Designing an antibody Fv against a TfoX/Sxy family protein

The starting design is an antibody Fv set against a TfoX/Sxy family protein from Gammaproteobacteria.

Target: MKLRDMKGLGPKTEQQLMAIGIQSPEDLKRIGAVPVFLQLQRTRGTAVSLNFLYALVGAIENKSWQEIAKTEKSRLIQELEGYKEFANHNQDGDSHFTW

Starting design: VH: QVQLQQSGADLVRPGASVKLSCTASGFDSTKYYMHWVKQRPEQGLEWIGRIHPSKGITKYAPKFQDKATLTADTSSNTAYLQLSSLTSEDTAVYYCGRLGRIDSWGQGTTLTVSS VL: DIVMTQSQKLMSTSVGDRVSITCKASQIILTYLAWYQQKPGQSPKPLIYLATTRYTGVPDRFTGSGSGTDFTLTINNVQSDDLADYFCLQYNQLPWTFGAGTKLELK

All structures and binding effects here are computed predictions, not laboratory measurements. Numbering is sequential along each chain. Binder residues are marked VH or VL, and the rest belong to the target.

VL lies across two target patches. Its CDR-L1 covers R30, I31, P35, V36 and Q39, while VL Y49, VL Y91 and VL W96 gather around the target's loop residue F86. VH meets the helix running from Q78 to E85 and also reaches F97.

1. VH Y33S: no predicted change in binding. This CDR-H1 tyrosine rests against target G82, E85 and F97. Serine gives up that packing but hydrogen-bonds to E85 through both side chain and backbone, which may offset the loss. The starting design remains the running best.

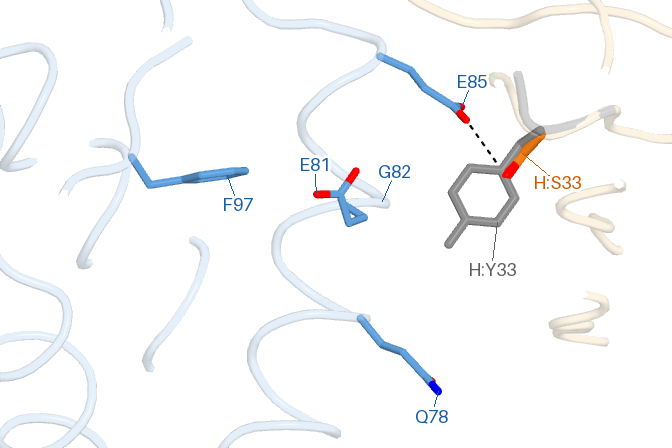
VH Y33S, with the old side chain gray, the new one orange, and target Q78, E81, G82, E85 and F97 blue. In every panel, a dashed line is a polar contact in that particular model; the description keeps to bonds found in a majority of the models.

2. The VL Q93N edit seems to do nothing to predicted binding. In CDR-L3, both amides hydrogen-bond to the backbone of target R30, so the shorter reach apparently suffices. Neighboring VL N92 gains packing against P35, to no evident benefit. The edit is dropped.

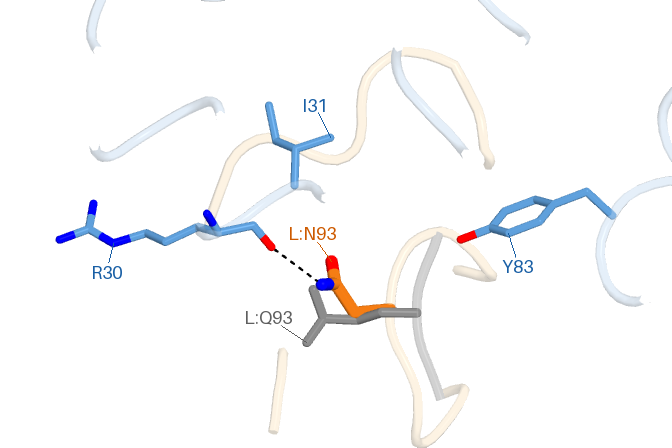
VL Q93N beside target R30, I31 and Y83.

3. VL W96Y, predicted binding outlook: likely positive. The CDR-L3 tryptophan presses on target F86, whereas tyrosine only grazes G82 and F86, and VH H35 loses its hydrogen bond to E85. These thinner contacts do not explain the gain. The variant becomes the running best.

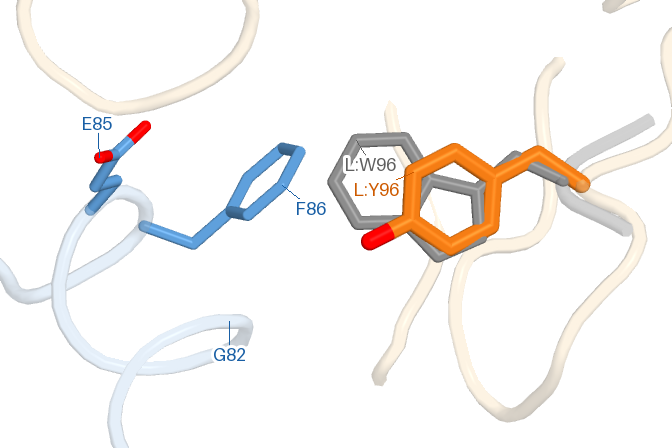
VL W96Y with target G82, E85 and F86.

4. Following VH L99I + VL T31K, the binder is expected to hold the target far less tightly. Beforehand, VH L99 in CDR-H3 lies against target F86, and VL T31 in CDR-L1 hydrogen-bonds to Q39. The variant cannot be placed reliably, so its contacts are unknown. Altered branching near F86 or a long, charged side chain near Q39 could be responsible. Neither edit is kept.

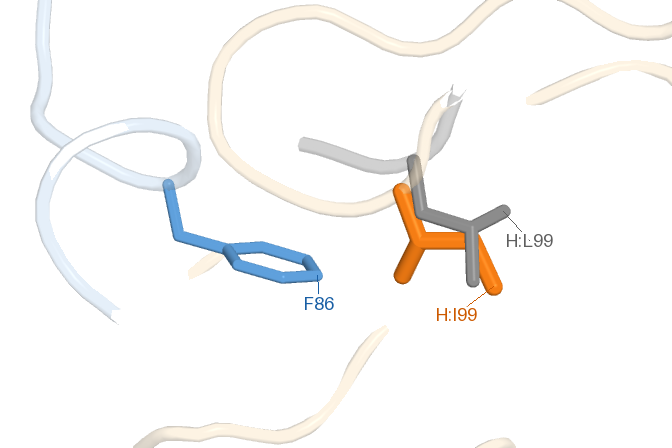
VH L99I near target F86, with the variant laid onto the earlier design's pose.

5. The computed effect of VH Y33R on binding is detrimental. Arginine keeps tyrosine's packing and backbone hydrogen bond with target E85 and adds a salt bridge. However, the G82 contact goes, and VH I57 comes off Q78. Serine also gives up G82 without penalty, so the likelier cost is that the long arginine disturbs its neighbors. Tyrosine stays.

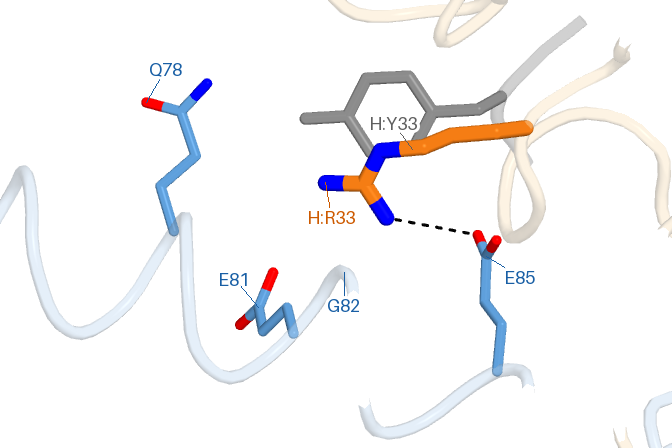
VH Y33R beside target Q78, E81, G82 and E85.

6. VH I57V + VL Y91T: a far worse binder, by prediction. In the running best, VH I57 in CDR-H2 leans on target Q78, and VL Y91 in CDR-L3 on F86. Both edits shrink a packing side chain, a plausible cause, but no trustworthy pose emerges and their effects cannot be separated. Both are discarded.

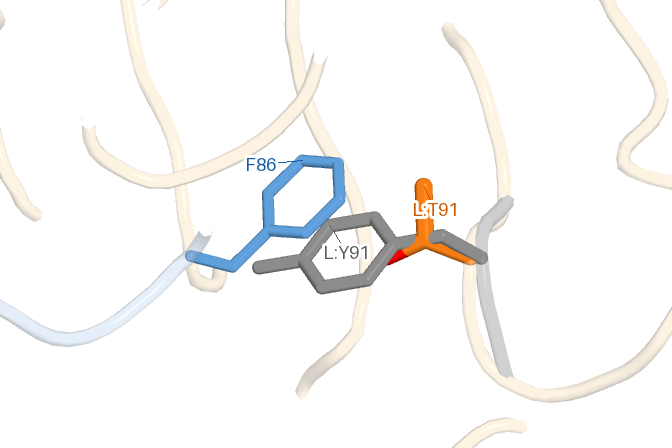
VL Y91T near target F86, with the variant superimposed on the earlier design's pose.

7. The VH K55Y edit seems to help predicted binding. This CDR-H2 lysine forms a salt bridge with target E81. Tyrosine both hydrogen-bonds to E81 and packs against it, which may suit the helix surface better than a flexible charge. Elsewhere, VH Y33 bonds to the Q78 backbone, VH H35 regains E85, and VL Y49 reaches A87, while VH Y33 and VH R101 lose contacts with E85. The edit joins the running best.

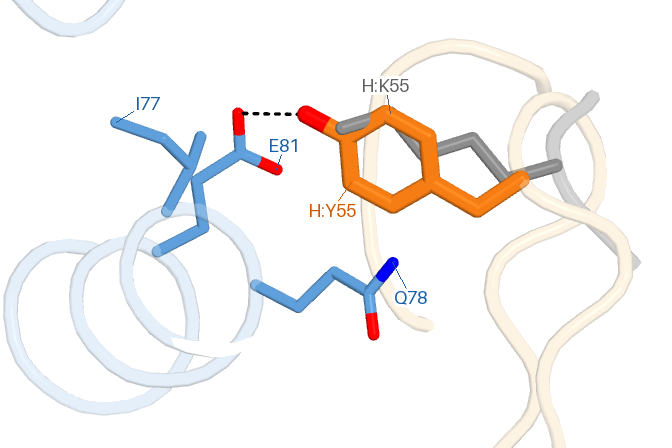
VH K55Y with target I77, Q78 and E81, the old binder laid onto the new pose.

8. VH I102P, predicted binding outlook: likely negative. Neither residue at this CDR-H3 position touches the target steadily, so the effect is probably indirect, with proline constraining the loop's backbone. VL T56 loses its hydrogen bonds to target N88, and VL L89 leaves F86. Restored backbone bonds to E85 and new packing of VL L30 against I22 apparently do not compensate. Isoleucine stays.

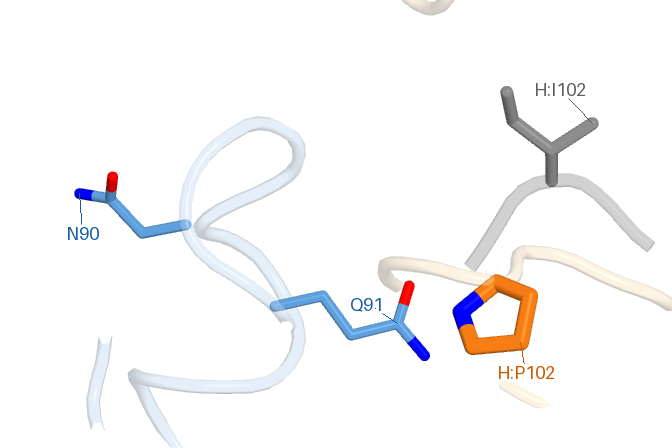
VH I102P with target N90 and Q91.

9. Following VH Y32W, the binder is expected to bind about as tightly as the running best. The CDR-H1 tyrosine just brushes target D94, and the larger tryptophan settles against it. Extra ring surface on a small, charged residue may be worth little. The edit is not kept.

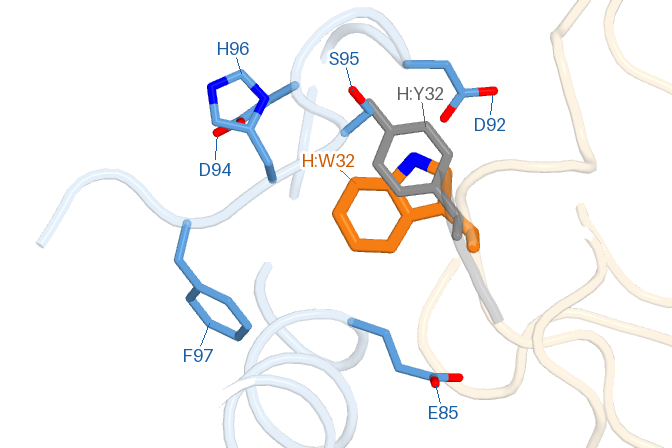
VH Y32W among target E85, D92, D94, S95, H96 and F97.

10. The modelled effect of VL Q27E on binding is neutral. Glutamate preserves this CDR-L1 position's packing against target R30 and adds a salt bridge. Charge pairs often barely repay the cost of shedding water, which may be the case here. The running best is unchanged.

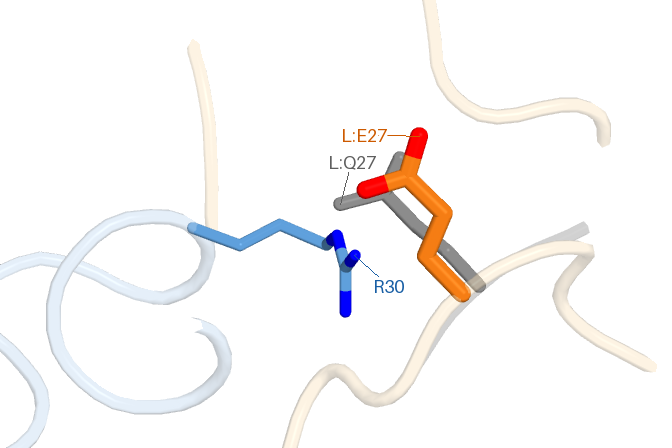
VL Q27E beside target R30.

11. VH G26K + VL Q27W: no predicted change in binding. VH G26 in CDR-H1 has only a glancing contact with target D92, and lysine finds no lasting partner. At VL position 27, tryptophan lies against R30 as glutamine and glutamate do, suggesting a tolerant site. Neither edit is carried forward.

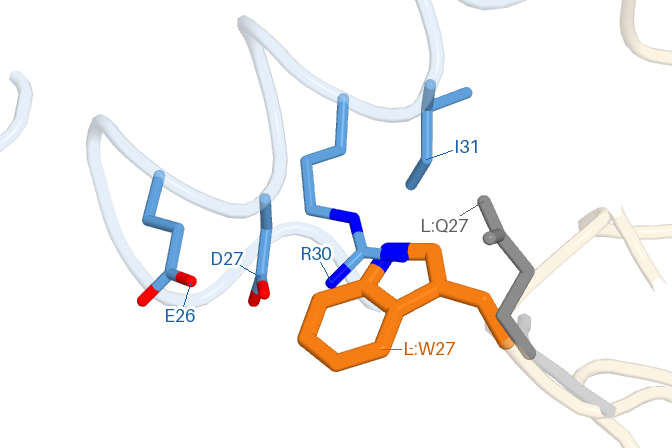
VL Q27W with target E26, D27, R30 and I31.

12. The VL L50N edit seems to leave predicted binding as it is. Both side chains at this CDR-L2 position rest on target R42, so the contact apparently need not be hydrophobic. VL Y32 gains a hydrogen bond to the Q39 backbone, while VL Y49 loses packing against N88. Leucine stays.

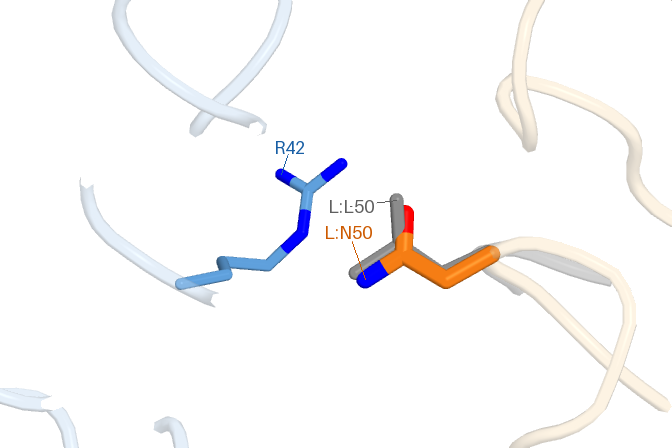
VL L50N beside target R42.

13. VH G26D + VL N92V, predicted binding outlook: likely positive. In VH, aspartate loses glycine's faint touch on target D92 and makes no stable contact. In CDR-L3, valine trades asparagine's hydrogen bond to the target I31 backbone for packing against P35, keeping its own backbone bond to Y83. VL Y49 comes off N88. A nonpolar side chain against proline's ring is a plausible source of the gain, but neither edit is tested alone. Both enter the running best.

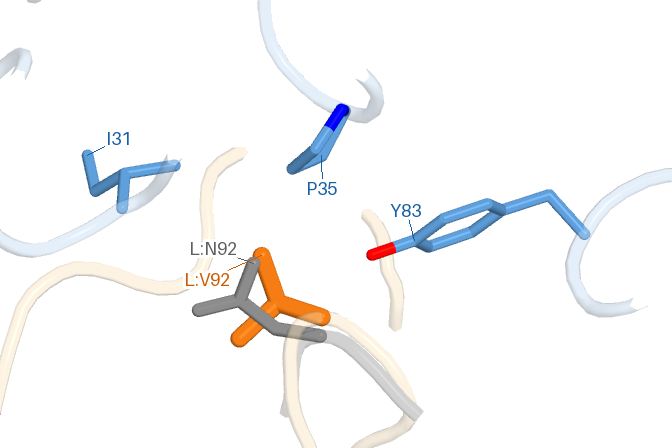
VL N92V with target I31, P35 and Y83.

14. Following VH G100E, the binder is predicted to bind far less tightly. The backbone of this CDR-H3 glycine hydrogen-bonds to target E85 and to the A87 backbone. Glutamate merely packs against E85, and the pose shifts. VH Y33 loses its bond to Q78, VH L99 its bond to E85, and VL A34 its contact with F86. Added bulk and a negative charge beside E85 are the likely causes. Glycine stays.

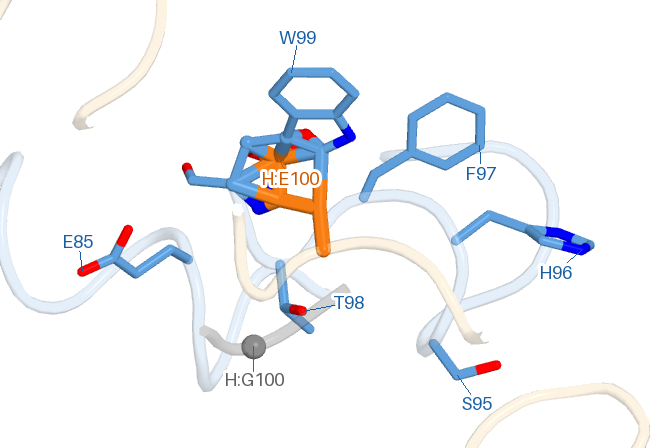
VH G100E with target E85 and S95 through W99, the old binder laid onto the new pose.

15. The computed effect of VL L30T on binding is strongly detrimental. This CDR-L1 leucine nestles among target I31, V36 and Q39. Threonine only skims I20, I22, I31 and Q39, and is probably too short and polar for this largely hydrophobic patch. Across the interface, VH Y33 comes off E81, and VH L99 and VH G100 lose their backbone bonds to E85. The edit is rejected.

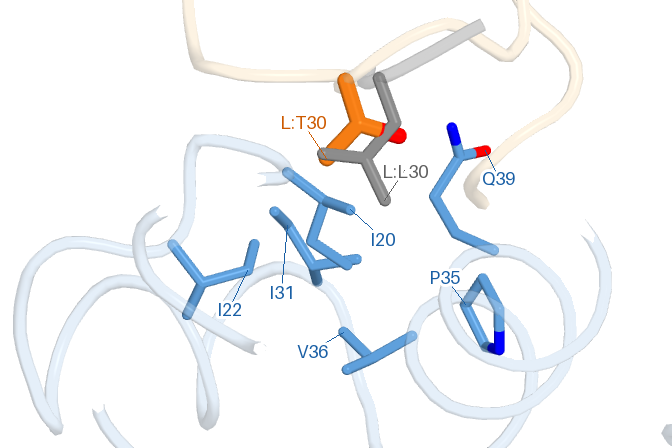
VL L30T among target I20, I22, I31, P35, V36 and Q39.

The overall best is the design from step 13, carrying VH G26D + VH K55Y + VL N92V + VL W96Y. It is predicted to bind far better than the start, and its interface is modelled with confidence.

Final design: VH: QVQLQQSGADLVRPGASVKLSCTASDFDSTKYYMHWVKQRPEQGLEWIGRIHPSYGITKYAPKFQDKATLTADTSSNTAYLQLSSLTSEDTAVYYCGRLGRIDSWGQGTTLTVSS VL: DIVMTQSQKLMSTSVGDRVSITCKASQIILTYLAWYQQKPGQSPKPLIYLATTRYTGVPDRFTGSGSGTDFTLTINNVQSDDLADYFCLQYVQLPYTFGAGTKLELK

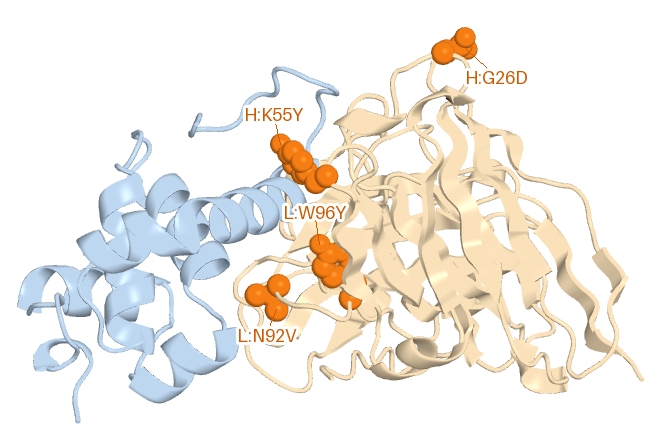
The whole final complex, with the target pale blue, the binder pale orange, and side chains that differ from the start as orange spheres.

The predictions favor a binder that covers both target patches. Around I31, P35 and V36, they favor nonpolar side chains: leucine at VL 30 and, less certainly, valine at VL 92. At target E85 and A87, they favor close backbone hydrogen bonding from CDR-H3, with glycine at VH 100. Target F86 sits among aromatic and aliphatic residues, including VH L99, VL Y49, VL L89 and VL Y91, with tyrosine preferred to tryptophan at VL 96. Near E81, tyrosine is preferred to lysine at VH 55, although its direct contact is not evident in the final model.

Extra salt bridges from VH 33 or VL 27 bring no predicted gain, and VH 32, VL 50 and VL 93 tolerate the replacements tried. The predictions argue most strongly against glutamate at VH 100, threonine at VL 30, and the pairs VH L99I + VL T31K and VH I57V + VL Y91T, each of which alters a neighbor of F86. They also disfavor arginine at VH 33 and proline at VH 102.